Biochemist: The target is a HicA family toxin from a type II toxin-antitoxin system of Candidatus Paceibacterota, and the binder is an antibody Fv with a heavy chain (HC) and a light chain (LC). Residues are numbered sequentially along each chain.
Target sequence: MGNLPRKRKKILAVLECLGFVLDVGTGRGGHYKYRHPSRVPIVDNQRPFIMVPRHDFEHGNLHQIIERELMCFGFSKKEIKDCC
Starting design: VH: QVQLQQPGAELVMPGASVKLSCKASGYTFTNSFMHWVKQRPGEGLEWIGEIFVVLGFTNDNQKFKGKATLTVDKSSSTAYMQLSSLTSEDSAVYYCAREQMGEFFTLAMDYWGQGTSVTVSS VL: DIQMTQSPSSLSASLGGKVTITCKASQDIDDSLAWYQHKPGKGPRLLIHYADTLFPGIPSRFSGSGSGRDYSFSISNLEPVDIATYYCLQTDDPWTFGAGTKLELK

This is the structural model for those sequences.
């Protein structure tokens, strides 16, 4: 079960490759908050940031939720895969 | 009340093309993917592909590359699938189905049309 | 591509009884699984997504469980309206259905 898309470290690397930047001083409750300096959501009611747990996980569908969130910022599946 | 309206039937000639429609209502069309699914008589369900409505980005099952083309018309809240070079193997029911994006990600096809029965005559 | 092995292909059960259907994925799909009910002449109906989460409006006699590669779906207190074909769907691209399970009442 410990594959590429589920591990926090790899998810953070994808966010950084796509240009997201850690929002220092606003992340609370065991999560990091990542913002994109030039992208805004293109889907109504998508938050203008992505939350990532501060500790590694090996369970659940976090990778799919984050992929869909990235698409709500206008990234294609190919662009996301290119950063994996 | 989410609704996806599809024509009930299409009769088409071999070698021709057909463009199937799926008119959406009751939700924000651009906050969604539209998926398409095939079912041949007596067989199971087969995923054809998806289109992210707001940007028109598609992701198709490789099996249907060159066969199916997905588009949207945002102004009419209508999704389309064109099937080309029709053969008897394309005779099936074709469903459109929504996947909700944004605040409530479903990660599943949550609402479906009633299907369009395509018959490719000889 | 991820293959879904759905079992059984058909089953017969009594009103008020319980049935269980399974799907096994060819690789770990991390709860990216849905269950559908399909009746002839209608579009499929979403019952469960995220492997175990009931879709709004679905009765609690439907349930799902599992993780990794192995997933189960159950219907308790069977009713005549439950006669249908049931499919699992994995949503870790490309999306793939199981072959289906036809449920009949004794």
């Amino acid at each position: 079960m410990g594959n590429l898309p589920r591990k926090r470290k790899k998810i953070l690397a994808v966010l950084e490759c796509l240009g997201f930047v850690l929002d220092v001083g606003t992340g609370r409750g065991g999560h990091y908050k990542y913002r994109h300096p030039s992208r805004v959501p293109i889907v109504d009611n998508q938050r203008p940031f992505i939350m990532v747990p501060r500790h590694d996980f090996e369970h659940g569908n976090l990778h799919q939720i984050i992929e869909r969130e990235l698409m709500c910022f206008g990234f294609s599946k190919k662009e996301i895969k290119d950063c994996c | 009340q989410v609704q996806l309206q599809q024509p009930g039937a299409e009769l088409v000639m071999p070698g021709a093309s057909v463009k199937l429609s799926c008119k959406a209502s009751g939700y924000t069309f651009t906050n969604s993917f539209m998926h398409w699914v095939k079912q041949r008589p007596g067989e199971g369900l087969e995923w054809i592909g998806e289109i992210f409505v707001v940007l028109g980005f598609t992701n198709d099952n490789q099996k249907f590359k060159g066969k199916a083309t997905l588009t949207v018309d945002k102004s009419s809240s209508t999704a389309y699938m064109q099937l080309s070079s029709l053969t008897s193997e394309d005779s099936a029911v074709y469903y459109c189905a929504r996947e909700q994006m944004g605040e409530f990600f479903t990660l599943a096809m949550d609402y479906w049309g009633q299907g369009t029965s395509v018959t490719v005559s000889s | 591509d991820i293959q879904m092995t759905q079992s059984p292909s058909s089953l017969s059960a009594s009103l008020g009884g319980k049935v269980t259907i399974t799907c096994k994925a060819s690789q770990d799909i991390d709860d990216s699984l849905a269950w559908y009910q399909h009746k002839p002449g209608k579009g499929p109906r979403l019952l469960i997504h995220y492997a175990d989460t009931l879709f709004p409006g679905i009765p609690s006699r439907f349930s799902g469980s599992g993780s990794g590669r192995d997933y189960s779906f159950s219907i308790s207190n069977l009713e005549p309206v439950d006669i249908a074909t049931y499919y699992c769907l994995q949503t870790d691209d490309p999306w793939t259905f199981g072959a289906g399970t036809k449920l009949e009442l004794k």
How does this design sit on the toxin?

Structural biologist: Everything here is computed, not measured: the structures are models, and each effect on binding is judged from how a structure prediction model rates the interface. In the starting model, HC covers target helix residues Arg68, Met71 and Cys72 with Phe33, Phe52, Met101 and Phe105, while Glu50 and Glu99 form salt bridges with Arg68. The CDR-H2 tip reaches target loop residues Ile42 and Gly74. LC sits over target Arg6, Asn61 and Gln64, and its Asp93 pairs with target Lys77.

Biochemist: Step 1 is HC Phe52Ile, in CDR-H2. The Phe lies against target Val43 and Met71. What happens when a branched aliphatic chain replaces the ring?

Structural biologist: Predicted binding is much weaker, so the reference remains the starting design. The model no longer places the binder with confidence, which leaves no new contacts to read. A likely reason is that Ile is too small to replace the ring's broad hydrophobic surface between Val43 and Met71.

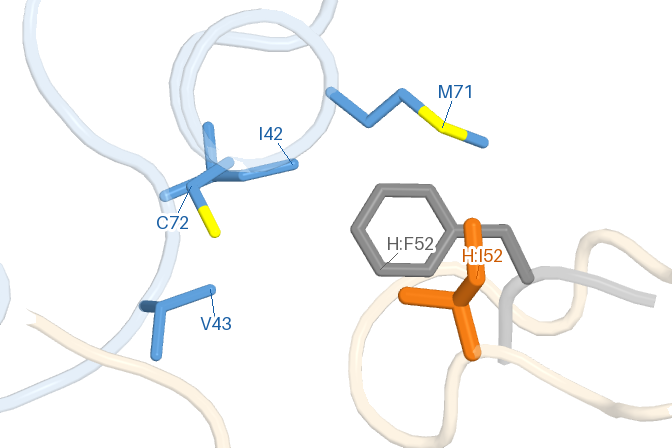
Close-up of HC Phe52Ile with target Ile42, Val43, Met71 and Cys72; the old side chain is gray, the new one orange and the target's residues blue. Each close-up shows one of several predicted models, with close polar atoms joined by dashes; the text goes by what most predictions agree on, which may be fewer bonds.

Biochemist: Step 2 is also in CDR-H2: HC Leu55Val, which shortens a side chain resting on target Ile42 and Gly74.

Structural biologist: The modelled interface improves, and Val55 joins the reference. Oddly, the contacts shrink: Val55 only grazes Ile42 and no longer rests on Gly74. The contact list therefore doesn't explain the gain, though a smaller side chain may relieve some crowding in this loop.

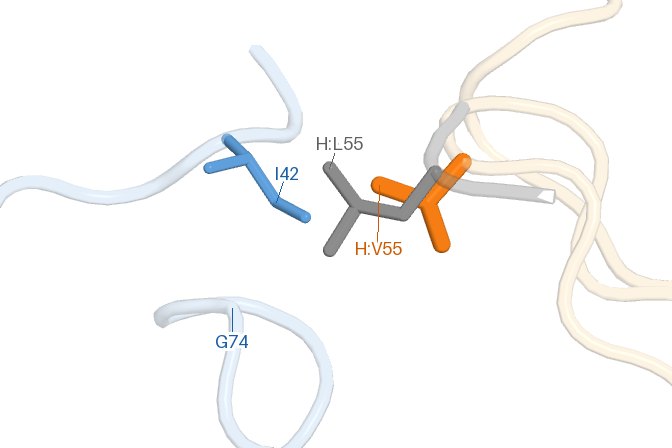
Close-up of HC Leu55Val with target Ile42 and Gly74.

Biochemist: Step 3 moves to CDR-H1 with HC Asn31Ile. The Asn side chain hydrogen-bonds to target Asp44, at both its backbone and its side chain. What does a purely hydrophobic replacement do?

Structural biologist: It is far inferior by the score, and Asn31 stays. Again the model finds no reliable placement. Ile cannot form the side-chain hydrogen bonds that Asn gives Asp44, and that lost polarity is the probable cause.

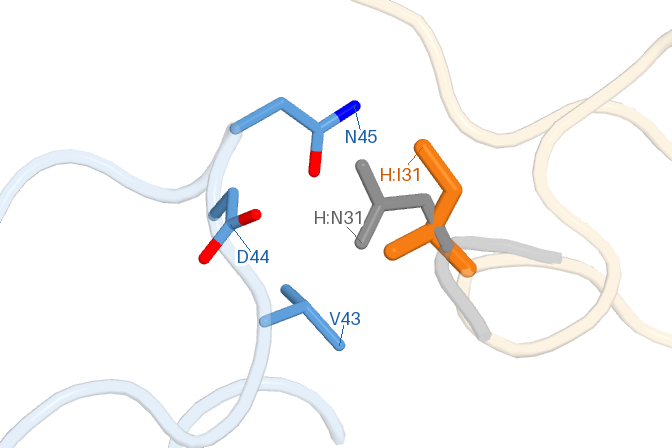
Close-up of HC Asn31Ile with target Val43, Asp44 and Asn45.

Biochemist: Step 4 turns to the light chain: LC Asp30Tyr in CDR-L1. The Asp has a salt bridge with target Arg6, touches Gly60 and His63, and shares a backbone-to-backbone hydrogen bond with Asn61. Can an uncharged aromatic residue stand in?

Structural biologist: Predicted binding is improved, so Tyr30 is carried forward. The salt bridge and the backbone bond both disappear, but the Tyr ring lies on Arg6 and His63, and neighbouring LC Tyr50 picks up Gly60. I infer that the broad aromatic surface against Arg6 and His63 makes up for the lost charge pairing.

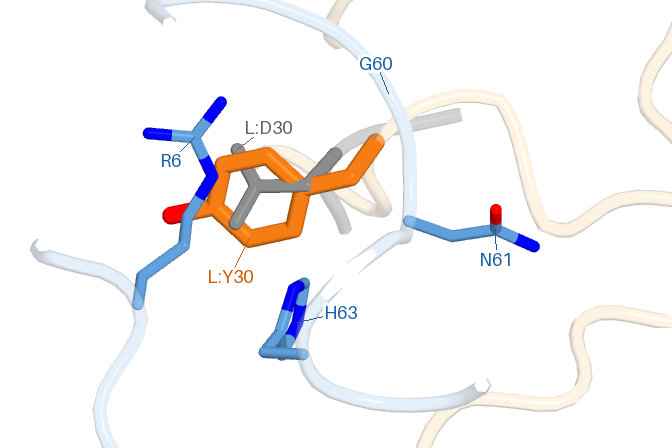
Close-up of LC Asp30Tyr with target Arg6, Gly60, Asn61 and His63.

Biochemist: Step 5 is HC Glu103Leu in CDR-H3. The Glu has only a marginal contact with target Asn45.

Structural biologist: This gives a predicted loss, and Glu103 is kept. Leu103 actually touches more, resting on target Arg47 and gaining a backbone-to-backbone hydrogen bond with Asn45. Elsewhere, LC Asp92 moves onto Gln64 while HC Phe105 loses Cys72. Local contacts don't account for the result; giving up a negative charge near Arg47 may be part of it.

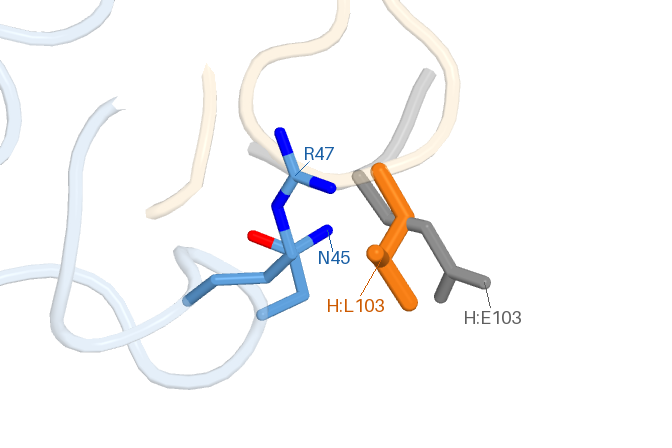
Close-up of HC Glu103Leu with target Asn45 and Arg47.

Biochemist: In step 6, HC Val54Gly removes the side chain that CDR-H2 places on target Ile42. Does the loop need it?

Structural biologist: It seems to: predicted binding is strongly reduced, and the reference keeps Val54. The confident pose is lost altogether. Gly has no side chain to cover Ile42 and also makes a loop more flexible, so either effect could contribute.

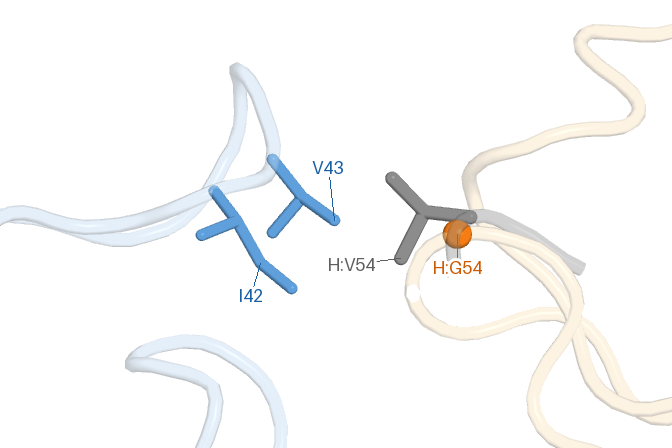
Close-up of HC Val54Gly with target Ile42 and Val43.

Biochemist: Step 7 is HC Asn59Tyr, at a CDR-H2 position that just brushes target Lys77. Does a larger aromatic residue use the space?

Structural biologist: It uses the space, yet it is inferior by the score, and Asn59 stays. Tyr59 covers target Met71 and Lys77, and its side chain hydrogen-bonds to the backbone of Lys77. Meanwhile LC Tyr50 loses Gly60. The added contacts don't explain the loss; the bulk of the ring may disturb the fit elsewhere.

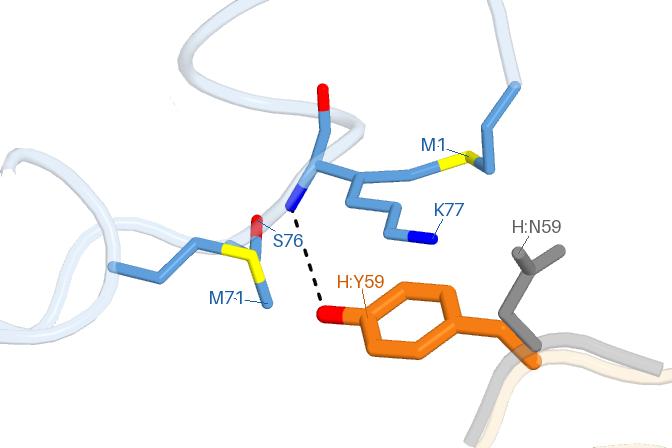
Close-up of HC Asn59Tyr with target Met1, Met71, Ser76 and Lys77.

Biochemist: Step 8 is LC Tyr50Trp in CDR-L2. The Tyr sits on target Gly60 and Asn61, so this exchanges one aromatic residue for a bigger one.

Structural biologist: Predicted binding is far weaker, and Tyr50 remains. Trp50 keeps Asn61 and reaches Ile65 but leaves Gly60, which LC Tyr30 now covers. HC Phe105 also loses Cys72. The size of the drop exceeds what these shifts suggest, though the larger ring is probably too bulky for this spot.

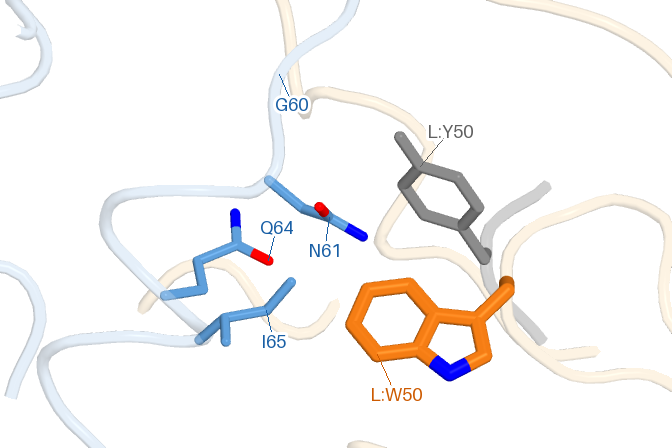
Close-up of LC Tyr50Trp with target Gly60, Asn61, Gln64 and Ile65.

Biochemist: Step 9 returns to Val54 in CDR-H2, this time with HC Val54Ala, which leaves a single methyl group facing target Ile42.

Structural biologist: The modelled interface deteriorates, though less than with Gly, and Val54 holds its place. Ala54 scarcely reaches Ile42 and Val43, while HC Phe52 shifts onto Ile42. The likely shortfall is hydrophobic surface, which Phe52 does not appear to restore fully.

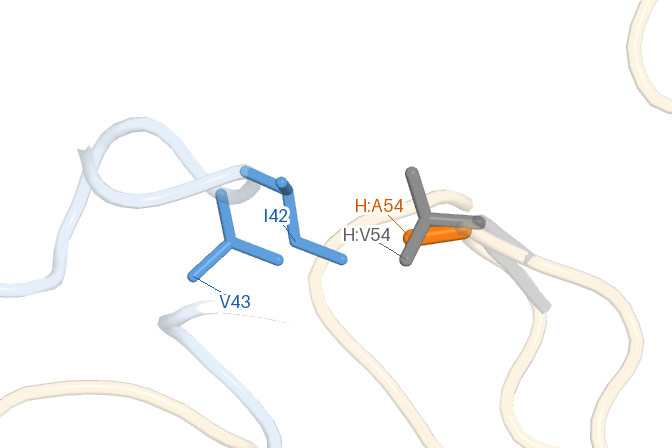
Close-up of HC Val54Ala with target Ile42 and Val43.

Biochemist: Step 10 is HC Phe33Tyr in CDR-H1. It adds just one hydroxyl to a ring packed against target Arg68 and Met71.

Structural biologist: That hydroxyl comes with a large predicted loss, and Phe33 stays in the reference. The model gives no trustworthy pose, so the new contacts are unknown. A polar group may be poorly tolerated in this packed site.

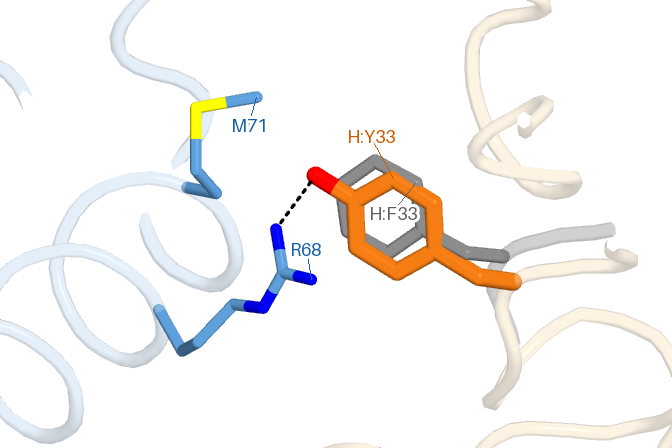
Close-up of HC Phe33Tyr with target Arg68 and Met71.

Biochemist: Step 11 makes two substitutions together: HC Phe105Met in CDR-H3 and LC Asp92Gly in CDR-L3. The Phe covers target Ile65, Arg68, Glu69 and Cys72, while the Asp hydrogen-bonds to Asn3 and Gln64.

Structural biologist: As a pair they are superior by the score, and both enter the reference. Met105 keeps Ile65 and Arg68 but drops Glu69 and Cys72. Gly92 loses both hydrogen bonds and only skims Met1 and Gln64. Fewer contacts accompany a better result, so the list doesn't explain it, and the step cannot show which substitution helps.

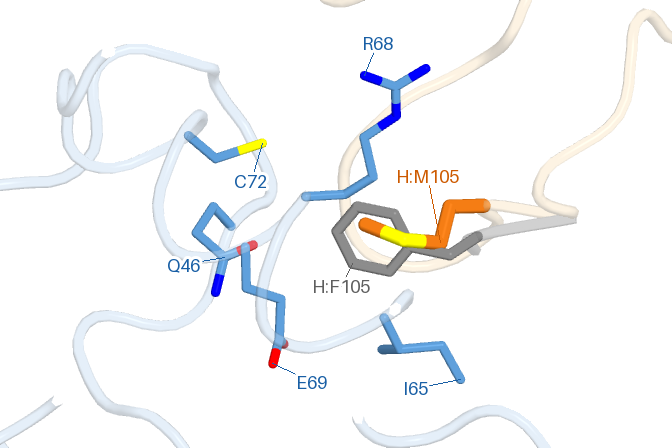
Close-up of HC Phe105Met with target Gln46, Ile65, Arg68, Glu69 and Cys72.

Biochemist: Step 12 tries the opposite size change at the CDR-H2 position facing target Ile42: HC Val54Met, longer and more flexible than Val.

Structural biologist: Predicted binding is reduced, and Val54 is retained. Met54 still rests on Ile42, but its surroundings rearrange: HC Phe52 trades Cys72 for Ile42, LC Tyr50 leaves Gly60, and the backbone of LC Thr91 gains a hydrogen bond to Gln64. The longer side chain probably fits less neatly here.

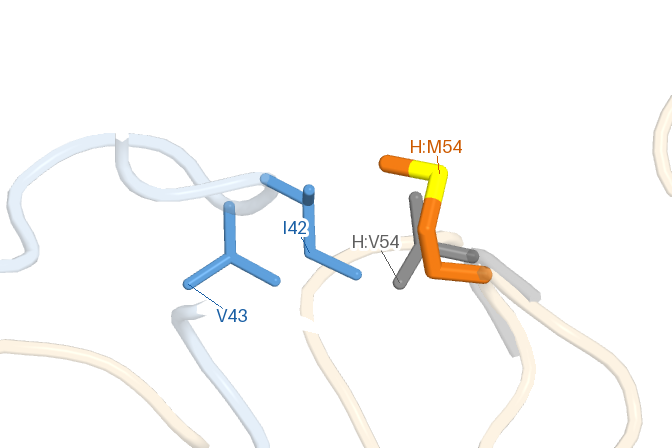
Close-up of HC Val54Met with target Ile42 and Val43.

Biochemist: Step 13 is LC Ser32Thr in CDR-L1. The Ser hydrogen-bonds to target Asn61 and Gln64, and Thr keeps the hydroxyl while adding a methyl.

Structural biologist: Predicted binding is weaker, and Ser32 stays. Thr32 touches both target residues but hydrogen-bonds only to Gln64. LC Tyr30 gains a hydrogen bond to Arg6, while LC Tyr50 comes off Gly60. The extra methyl may be enough to upset a close polar fit.

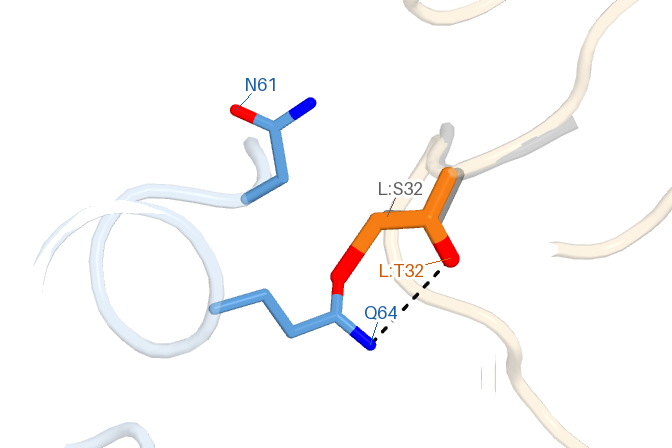
Close-up of LC Ser32Thr with target Asn61 and Gln64.

Biochemist: Step 14 is HC Phe57Trp, at a CDR-H2 position where the Phe lies on target Ser76. What does the wider ring system do?

Structural biologist: It brings a predicted gain, and Trp57 joins the reference. Trp57 spreads over target Gly74, Phe75 and Ser76, and HC Val54 adds Val43. The price is the salt bridge between HC Glu50 and Lys77. Greater aromatic coverage of this loop is the probable benefit.

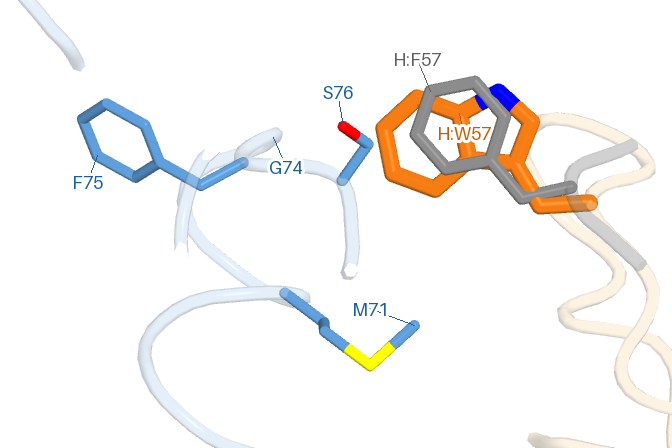
Close-up of HC Phe57Trp with target Met71, Gly74, Phe75 and Ser76.

Biochemist: Step 15 revisits CDR-H3 with HC Met105Tyr. The Met sits on target Ile65 and Arg68.

Structural biologist: Predicted binding is essentially unchanged, so the reference keeps Met105. Tyr105 adds a hydrogen bond to Gln46 and covers Glu69 and Cys72 as well. HC Glu103 and LC Asp93 gain backbone-to-backbone bonds with Asn45 and Met1. Against that, HC Asn31 exchanges Asn45 for Val43, Val54 loses Val43 and Leu107 loses Arg68. These gains and losses may roughly cancel.

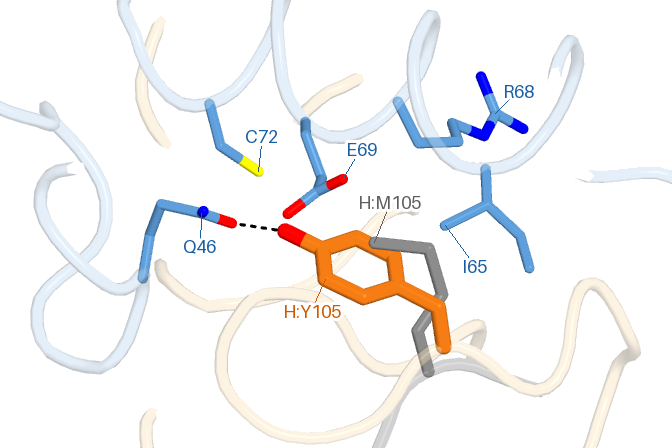
Close-up of HC Met105Tyr with target Gln46, Ile65, Arg68, Glu69 and Cys72.

Biochemist: Which design stands as the overall best, and how does it compare with the start?

Structural biologist: It is the reference from step 14, with HC Leu55Val, Phe57Trp and Phe105Met plus LC Asp30Tyr and Asp92Gly. Its predicted binding is far stronger than that of the starting design, and its modelled interface is confident.
Final design: VH: QVQLQQPGAELVMPGASVKLSCKASGYTFTNSFMHWVKQRPGEGLEWIGEIFVVVGWTNDNQKFKGKATLTVDKSSSTAYMQLSSLTSEDSAVYYCAREQMGEFMTLAMDYWGQGTSVTVSS VL: DIQMTQSPSSLSASLGGKVTITCKASQDIYDSLAWYQHKPGKGPRLLIHYADTLFPGIPSRFSGSGSGRDYSFSISNLEPVDIATYYCLQTGDPWTFGAGTKLELK

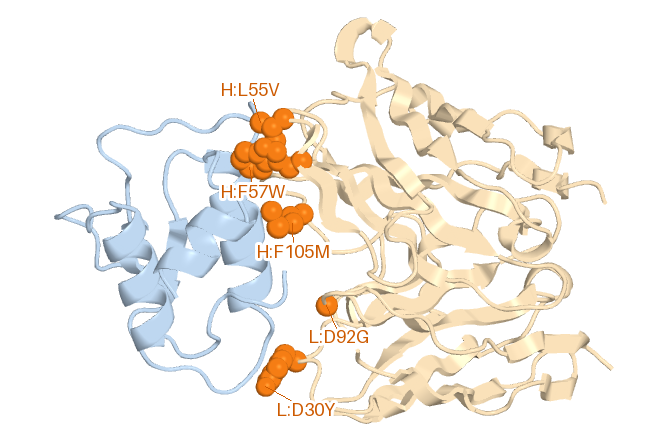
The whole final complex, with the target in pale blue, the binder in pale orange and the side chains that differ from the start as orange spheres.

Biochemist: What, then, does this target want from a binder?

Structural biologist: The predictions favor a hydrophobic heavy-chain core with well-defined sizes. Phe at HC 33 and 52 suits the surface around target Val43, Arg68 and Met71; Tyr at 33 and Ile at 52 both score far worse. At HC 54, facing Ile42, Val is preferred over Gly, Ala and Met, so medium size looks best. Val is favored over Leu at HC 55, and Trp over Phe at HC 57, where it covers the loop from Gly74 to Ser76.

Polar needs are local. The predictions favor Asn at HC 31, beside target Asp44, and Ser at LC 32, beside Asn61 and Gln64. On the light chain, they prefer Tyr at position 30 over Arg6 and His63, and Tyr rather than Trp at position 50.

More contact is not automatically better: Tyr at HC 59 and Leu at HC 103 both add contacts and score worse than the original Asn and Glu. At HC 105, Met and Tyr come out about equal, while the benefit of replacing Phe there can't be separated from that of Gly at LC 92. Finally, HC Glu50 and Glu99 pair with Arg68, and LC Asp93 with Lys77, in the final model. Acids suit those basic residues, but none of the three is varied here, so their importance remains an inference.